# An antibody on the helical face of an ANTAR domain-containing protein

The binder, an antibody Fv, covers a mostly helical surface of an ANTAR domain-containing protein from Aurantimonas. This surface mixes acidic side chains with arginines, glutamines and small hydrophobic patches.

Target sequence: MSIISMVVTVRRHAMSNDLHDAVEEVVIRAKQERTVLTLADAARQIAIARGDTDRRGDGDLMLALMKESARRGVAMRFN

Starting design: VH: QVQLVQSGAEVKKPGASVKVSCKASGYRIRFYSTHWVRQAPGQGLEWMGYIFTVLVTTKYNEKFRGKATMTSDTSASTAYMELSSLRSDDTAVYYCARLRPSHSYIFYWGQGTTVTVSS VL: DIVMTQSPSTLSASVGDRVTITCKASQDIYESFAWYQQKPGKAPKLLISDASKLQSGVPSRFSGSGSGTEFTLTISSLQPDDFATYFCQQDGTGPETFGQGTKLEIK

This is the structural model for those sequences.
């Protein structure tokens, strides 16, 4: 585990492990399909799957998605 | 503790259909794609597609489009694959599978379901 | 679709032998490549990810190498537990595809 992985791990403790895994899975699917990942939509869909009814956590999910997309070389857009 | 348990072996006649189930435990199926892979007798592995409920996405290998239908019931923690209009060359072992996201490769496999199609 | 071609199709070897299995991709997949082991009646098991990264619990006698279009799996000193069928897989582009398999048999 690298120092960069440790920093990501600290941020992951603010999100549950299943949300972190869902972020990675979403980005992996976008990479495999060669699709542009729309960060706001993906964050909303992950939040809905978790049962969240408000948007307070969406910003953290969008940041996580953006970081993972950059790490894996996945094209992204905010909206 | 991640485990995928599939329904039992099936023997079918040509023209019938079959629905294979894949019950997931140790994780929440809605947060991961569920892949299906087939292996005909004495043959290699063929990726059939995946279902991923977060993105409301079902992706099929073109070879199996129209043959296979993938669904899931997240409340029952179960994914399904239905094969229609069975032919003898659909005889195979069918696996459900899941990635380990850290490395993007299939890591967790069901035990396989043998489907035999004979007249 | 990327075609993965394994060689040989069947390999006969004795305990203690060093064996090498090759897999070729029809186009450049960089290091987006994995090796699996499958024993009769069992599901495949991931051995090596990203061409050379040995999975936890896999004996150190297994190693993988290669990038681009040609990849190898090496077993440095064959053990009885290693007689199985080995599959390669690409995950670089398009739908995931597998090689046709290499059956490793006891001589």
């Amino acid at each position: 585990m690298s120092i960069i992985s440790m920093v990501v791990t600290v941020r992951r403790h603010a999100m549950s492990n299943d949300l972190h895994d869902a972020v990675e899975e979403v980005v992996i699917r976008a990479k495999q399909e060669r699709t542009v990942l729309t960060l706001a939509d993906a964050a909303r869909q992950i939040a809905i799957a978790r049962g969240d009814t408000d948007r307070r956590g969406d910003g953290d999910l969008m940041l996580a998605l953006m970081k993972e997309s950059a790490r894996r070389g996945v094209a992204m857009r905010f909206n | 503790q991640v485990q995928l348990v599939q329904s039992g072996a099936e023997v079918k006649k040509p023209g019938a259909s079959v629905k294979v189930s894949c019950k997931a435990s140790g994780y929440r199926i809605r947060f991961y794609s569920t892949h299906w892979v087939r292996q005909a007798p004495g043959q290699g592995l063929e990726w059939m597609g995946y279902i991923f409920t977060v993105l409301v996405t079902t992706k099929y290998n073109e070879k199996f489009r129209g043959k296979a239908t993938m669904t899931s019931d997240t409340s029952a923690s179960t994914a399904y694959m239905e094969l229609s209009s069975l032919r003898s060359d659909d005889t195979a072992v069918y696996y459900c599978a899941r990635l380990r996201p850290s490395h993007s490769y299939i890591f967790y496999w069901g035990q396989g379901t043998t489907v035999t199609v004979s007249s | 679709d990327i075609v993965m071609t394994q060689s040989p199709s069947t390999l006969s070897a004795s305990v203690g032998d060093r064996v090498t299995i090759t897999c070729k991709a029809s186009q450049d997949i960089y290091e987006s490549f994995a090796w699996y082991q499958q024993k009769p009646g069992k599901a495949p098991k991931l051995l090596i990810s990203d061409a050379s990264k040995l999975q936890s619990g896999v004996p150190s006698r297994f190693s993988g190498s290669g990038s681009g279009t040609e990849f190898t799996l090496t077993i440095s000193s064959l053990q009885p537990d290693d007689f199985a069928t080995y599959f390669c897989q690409q995950d670089g582009t398009g739908p995931e595809t597998f090689g046709q398999g290499t059956k490793l048999e006891i001589k």

All structures and outcomes here are computed, with no experimental confirmation. Residues are numbered sequentially along each chain. Each step modifies the running best, initially the starting design, and only improvements carry forward.

## Target residues R34, R29 and D21

The first step is light-chain T93H, at a threonine that hydrogen-bonds to target R34. Predicted affinity stays about level with the running best. Histidine makes the same bond, which may explain the tie.

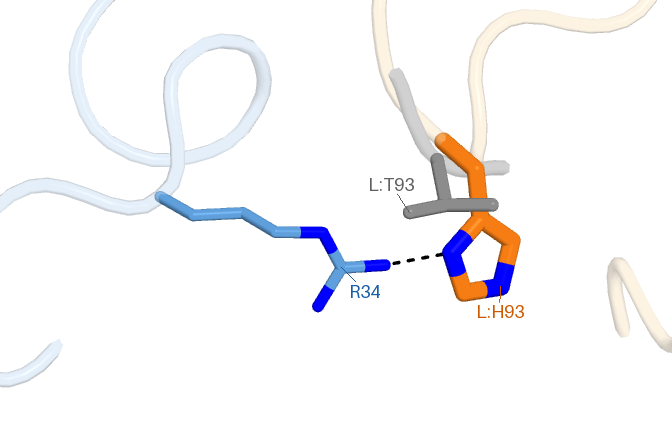
Light-chain T93H beside target R34, with the old side chain gray, the new one orange and target residues blue. Dashes in these pictures mark polar contacts in a single prediction; the text follows the consensus of the predictions, so the two can differ.

Heavy-chain L55I comes with light-chain E96R. The leucine rests on target V26, and the glutamate forms a salt bridge with target R29. The pair seems to diminish predicted affinity greatly, and no reliable pose emerges. Repulsion between the new arginine and target R29 is plausible, though neither replacement is tested alone.

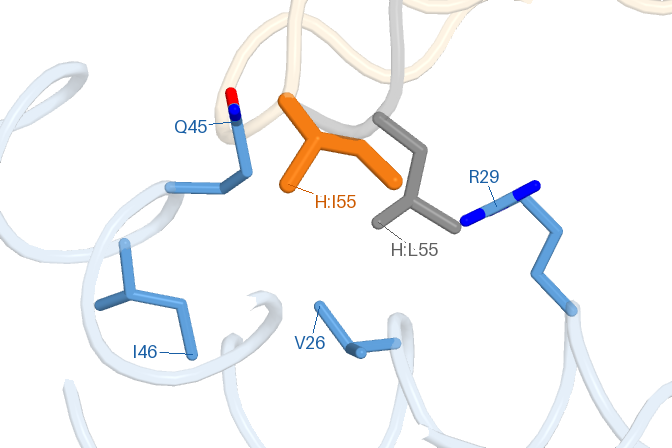
Heavy-chain L55I with target V26, R29, Q45 and I46.

Heavy-chain Y32N replaces a tyrosine that touches and hydrogen-bonds to target D21. Introducing it increases predicted affinity, making this the running best. Asparagine keeps those contacts, and heavy-chain R98 gains a salt bridge to target D21, although heavy-chain P101 and S104 lose hydrogen bonds to target R72. The gain may come from letting positive charge approach the aspartate.

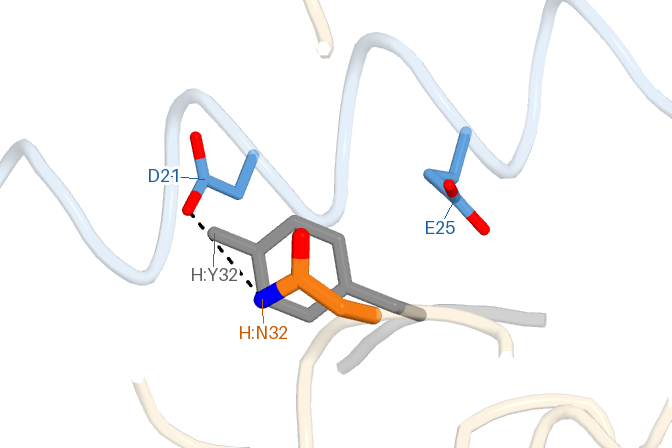
Heavy-chain Y32N with target D21 and E25.

## Around target A49 and Q32

Heavy-chain R30W changes an arginine lying against target A49. According to the prediction, this variant binds far worse than the running best. Its placement is uncertain; the rigid indole may not fit where a flexible chain does.

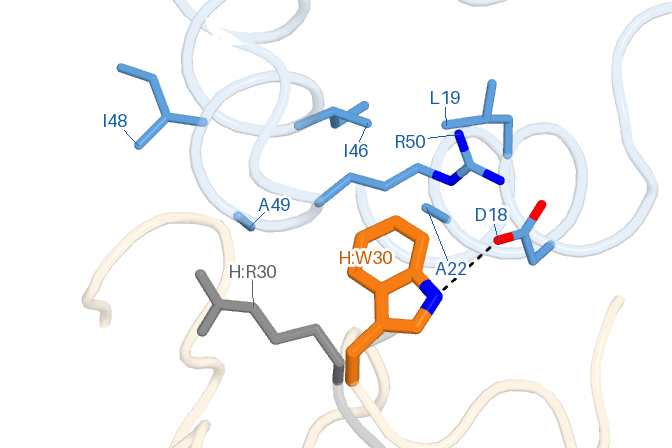
Heavy-chain R30W with target residues including D18, A22, A49 and R50.

The next step pairs heavy-chain S104D with light-chain D91A. The serine contacts target I28, while the light-chain aspartate grazes target Q32. With these replacements, modelled affinity roughly holds. Heavy-chain D104 keeps its neighbor and adds salt bridges to target K31 and R72, which may only repay the cost of stripping water from the charges. The alanine still grazes target Q32.

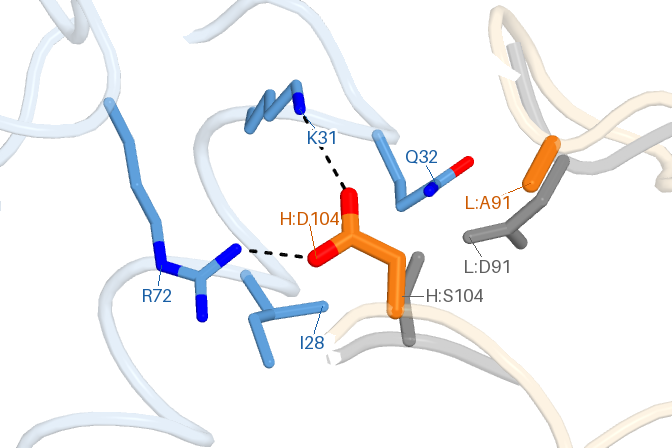
Heavy-chain S104D and light-chain D91A with target I28, K31, Q32 and R72.

Light-chain T93Q replaces the threonine that now both touches and hydrogen-bonds to target R34. Predicted affinity is essentially retained. Glutamine keeps the touch without the bond, suggesting that this bond matters little.

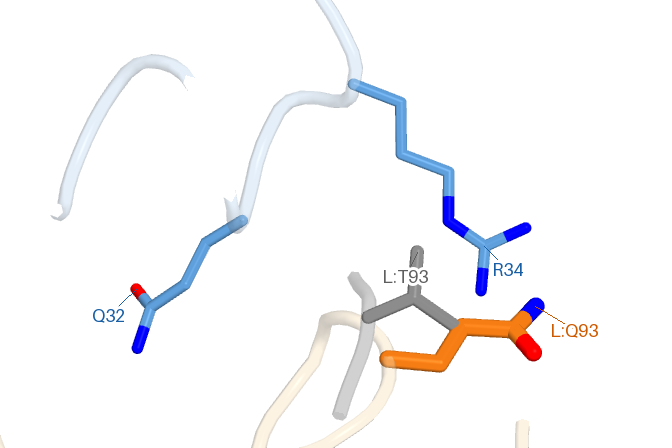
Light-chain T93Q with target Q32 and R34.

## The target helix from D18 to R29

Heavy-chain N32E changes the asparagine that sits against target D21 and hydrogen-bonds to it. This seems to diminish computed affinity sharply, leaving no dependable pose. A carboxylate here is probably repelled by target D21 and E25.

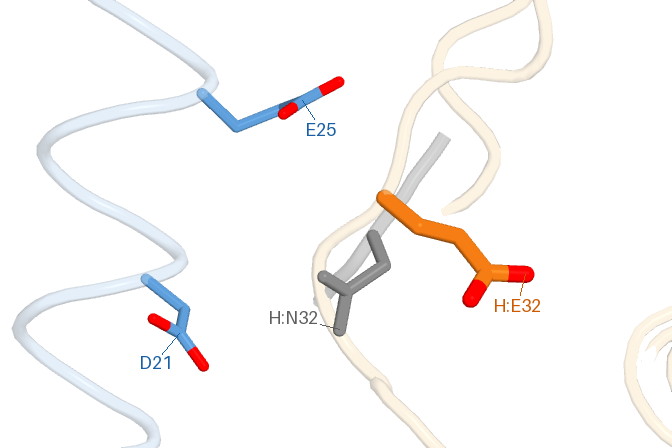
Heavy-chain N32E with target D21 and E25.

Heavy-chain F52I replaces a ring lying across target E25, V26 and R29. Introducing it greatly decreases predicted affinity, and the complex cannot be modelled with confidence. Isoleucine is also hydrophobic, so the ring's flat shape and reach probably matter.

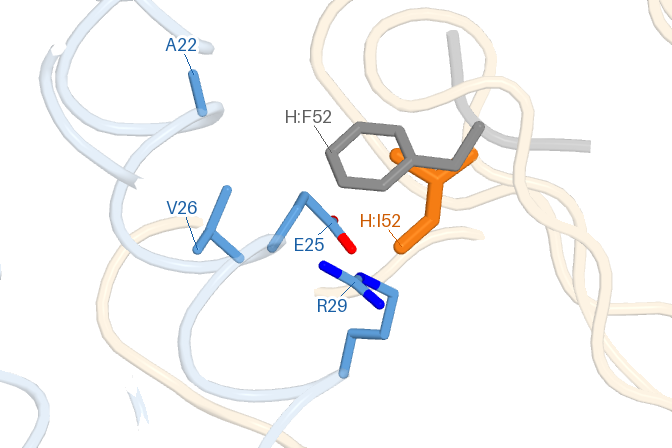
Heavy-chain F52I with target A22, E25, V26 and R29.

Heavy-chain R28G and R30Y replace arginines that respectively form a salt bridge with target D18 and lean on target A49. The variant is predicted to bind far worse than the running best, with no settled pose. Lost charge pairing, a looser loop or an awkward aromatic ring could each contribute.

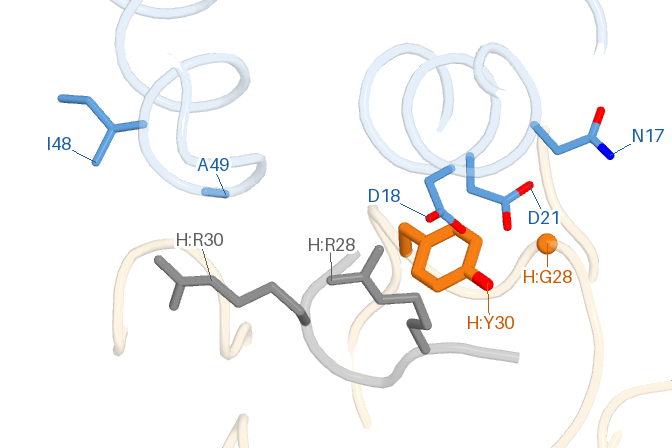
Heavy-chain R28G and R30Y, laid onto the earlier design's pose, with target N17, D18, D21, I48 and A49.

Heavy-chain F52M and light-chain D91T change the ring over target E25, V26 and R29 and the aspartate brushing target Q32. As a result, expected affinity decreases steeply. Methionine reaches target V26 and R29 but misses E25, and threonine finds no lasting partner. Heavy-chain V54 leaves target Q45, while heavy-chain K59 settles against target E33. Losing the ring is a likely cause, as with heavy-chain F52I, but this step cannot isolate it.

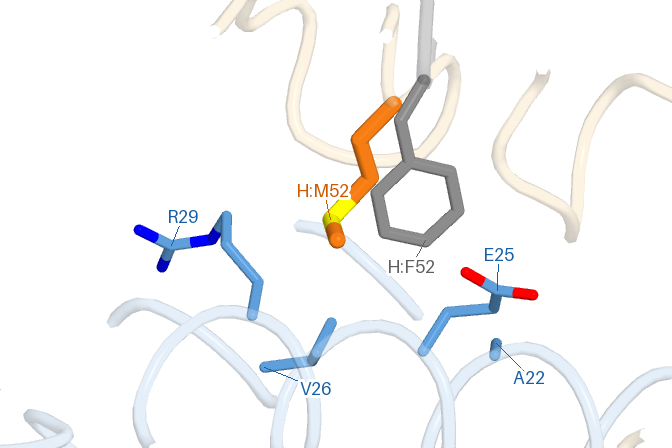
Heavy-chain F52M with target A22, E25, V26 and R29.

Heavy-chain H35K alters a histidine in marginal contact with target R29. Predicted affinity falls far below that of the running best. No trustworthy pose shows why, but lysine may bring positive charge too near the target arginine.

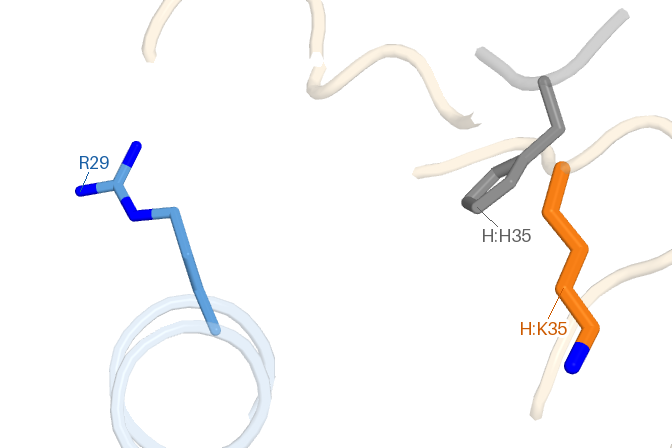
Heavy-chain H35K beside target R29.

## The patch at target I46 and the neighboring carboxylates

Heavy-chain V54L lengthens a side chain resting on target Q45 and I46. It seems to leave predicted affinity about intact. Leucine touches target A22, I46 and A49, apparently trading one adequate hydrophobic fit for another.

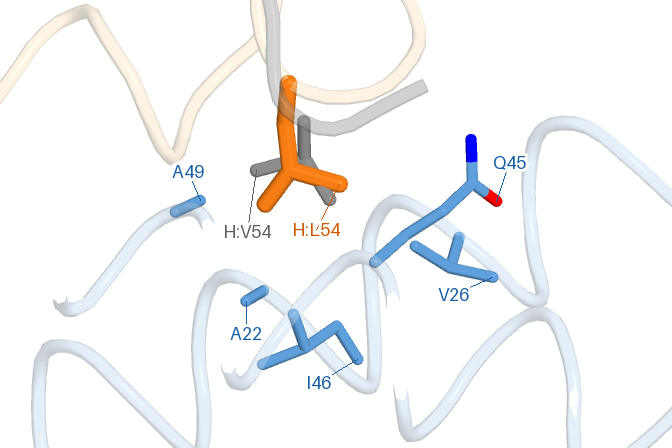
Heavy-chain V54L with target A22, V26, Q45, I46 and A49.

Heavy-chain N32D and F52W change the hydrogen-bond partner of target D21 and the ring spanning target E25, V26 and R29. Introducing them decreases modelled affinity severely and leaves the pose unresolved. Repulsion between acids, an oversized ring or both may be responsible.

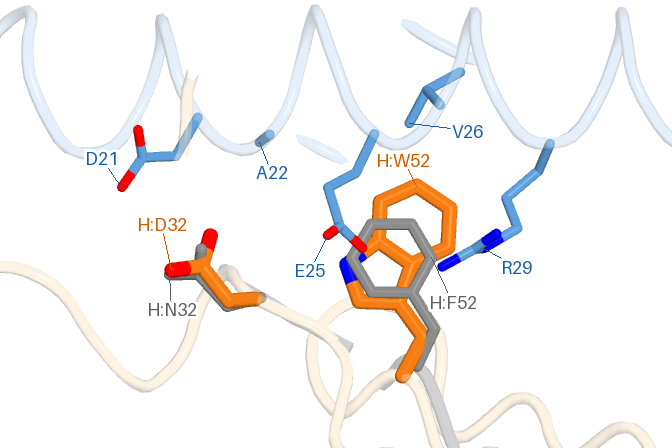
Heavy-chain N32D and F52W, laid onto the earlier design's pose, with target D21, A22, E25, V26 and R29.

Heavy-chain N32R and L55Q replace the asparagine bonded to target D21 and the leucine against target V26 and R29. According to the prediction, this variant binds better, and it becomes the running best.

The arginine forms salt bridges with target D21, E24 and E25, while heavy-chain R98 gives up its own to target D21. The glutamine stays on target V26 and hydrogen-bonds to target Q45. Heavy-chain V54, K59 and P101 gain packing against target A49, E33 and E24 respectively, and heavy-chain S104 leaves target I28. A long cationic side chain plausibly suits the acidic cluster, but the gain belongs to both replacements jointly.

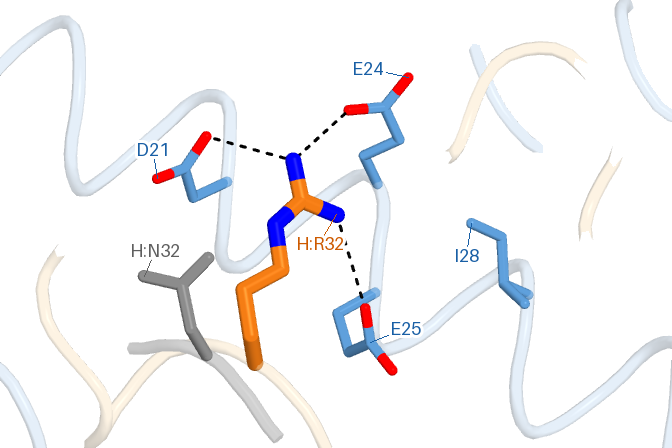
Heavy-chain N32R with target D21, E24, E25 and I28.

Heavy-chain R32A and S33N change that salt-bridging arginine and a serine hydrogen-bonded to target E25 and R29. As a result, predicted affinity decreases greatly, and no convincing pose remains. Alanine cannot pair with the carboxylates, and asparagine may crowd the serine's site; either could account for the loss.

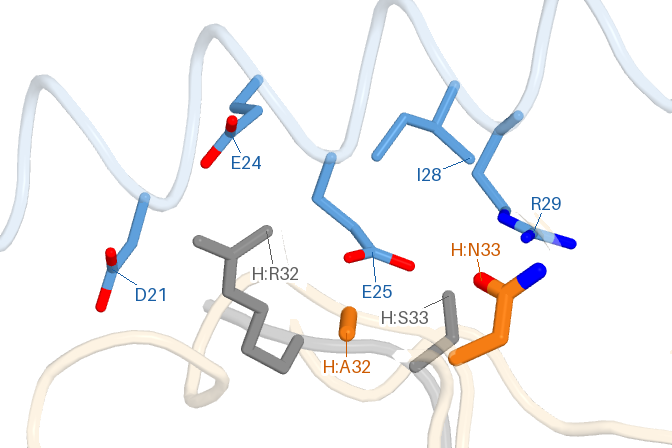
Heavy-chain R32A and S33N, laid onto the earlier design's pose, with target D21, E24, E25, I28 and R29.

## The flanks at target Q45 and Q32

Heavy-chain Q55Y and S104E replace the glutamine on target V26 and Q45 and a serine now hydrogen-bonded to target R72 and, through backbone, Q32. Computed affinity remains close to that of the running best. Tyrosine covers target V26, A42 and Q45, while glutamate touches target I28 and forms salt bridges with target K31 and R72. These gains may be offset at target Q45, which loses its hydrogen bond and its contact with heavy-chain V54.

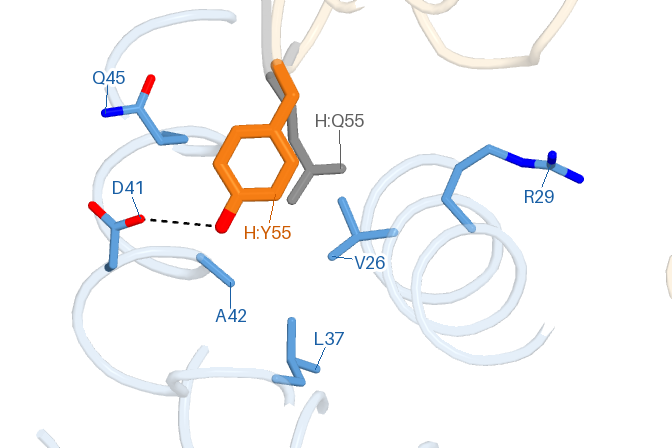
Heavy-chain Q55Y with target residues including V26, A42 and Q45.

Heavy-chain V54L returns in the new background, where valine contacts target Q45, I46 and A49. It again seems to leave predicted affinity about the same. Leucine keeps target I46 and A49, and heavy-chain F31 exchanges target R50 for D21. The patch apparently accepts either aliphatic side chain.

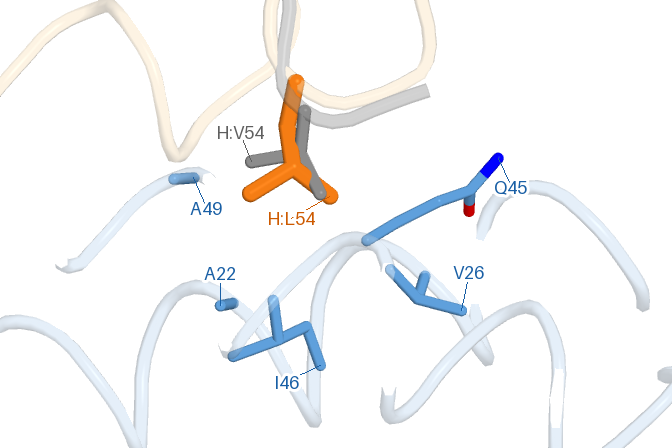
Heavy-chain V54L with target A22, V26, Q45, I46 and A49.

Heavy-chain L99Y comes with light-chain T93D. The leucine only skims target I28, R29 and Q32, and the threonine now just reaches target R34. Introducing the pair greatly decreases predicted affinity. Yet tyrosine touches and hydrogen-bonds to target Q32, and aspartate forms a salt bridge with target R34. These new contacts do not explain the drop, though heavy-chain S33 loses its hydrogen bond to target R29, hinting at a disturbed center.

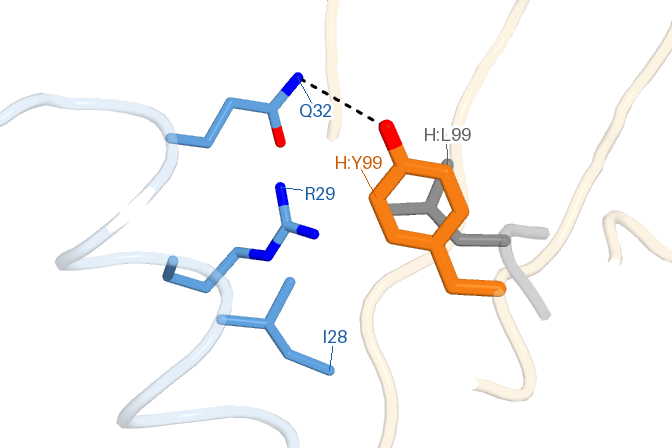
Heavy-chain L99Y with target I28, R29 and Q32.

## The whole interface

The best design overall carries heavy-chain Y32R, reached by way of asparagine, and heavy-chain L55Q. It is predicted to bind far better than the start, with a confidently modelled interface.

Final design: VH: QVQLVQSGAEVKKPGASVKVSCKASGYRIRFRSTHWVRQAPGQGLEWMGYIFTVQVTTKYNEKFRGKATMTSDTSASTAYMELSSLRSDDTAVYYCARLRPSHSYIFYWGQGTTVTVSS VL: DIVMTQSPSTLSASVGDRVTITCKASQDIYESFAWYQQKPGKAPKLLISDASKLQSGVPSRFSGSGSGTEFTLTISSLQPDDFATYFCQQDGTGPETFGQGTKLEIK

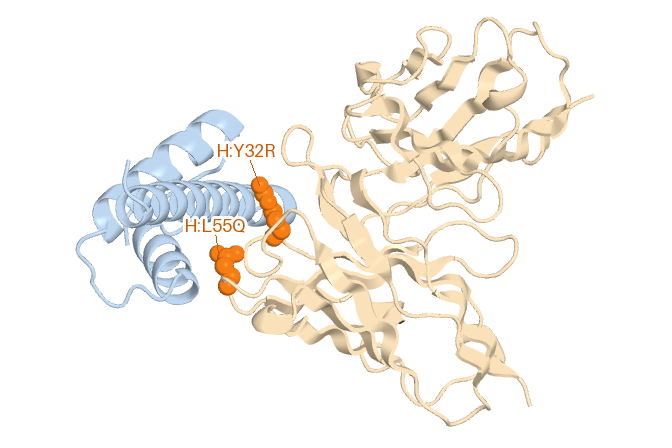
The whole final complex, with the target pale blue, the binder pale orange and side chains that differ from the start as orange spheres.

The predictions favor an interface carried by the heavy chain. At its center, they favor arginine at heavy-chain position 32 facing target D21, E24 and E25, a small hydrogen-bonding serine at heavy-chain 33, and phenylalanine at heavy-chain 52 across target E25, V26 and R29. Alongside, they favor keeping heavy-chain R28 and R30 at target D18 and A49, with valine or leucine at heavy-chain 54 and glutamine, or perhaps tyrosine, at heavy-chain 55. Heavy-chain F31, Y50, K59 and P101 also supply contacts, but their alternatives are untested.

The predictions disfavor an acid at heavy-chain 32, a bulky aromatic at heavy-chain 30, replacement of heavy-chain F52 and new positive charge near target R29. Combining heavy-chain Y99 with light-chain D93 also fares poorly. Light-chain 93 tolerates histidine or glutamine, and variants with added salt bridges from heavy-chain 104 show no clear predicted gain, so preserving shape and matching charge along the central helix appear to matter more than adding contacts at the edges.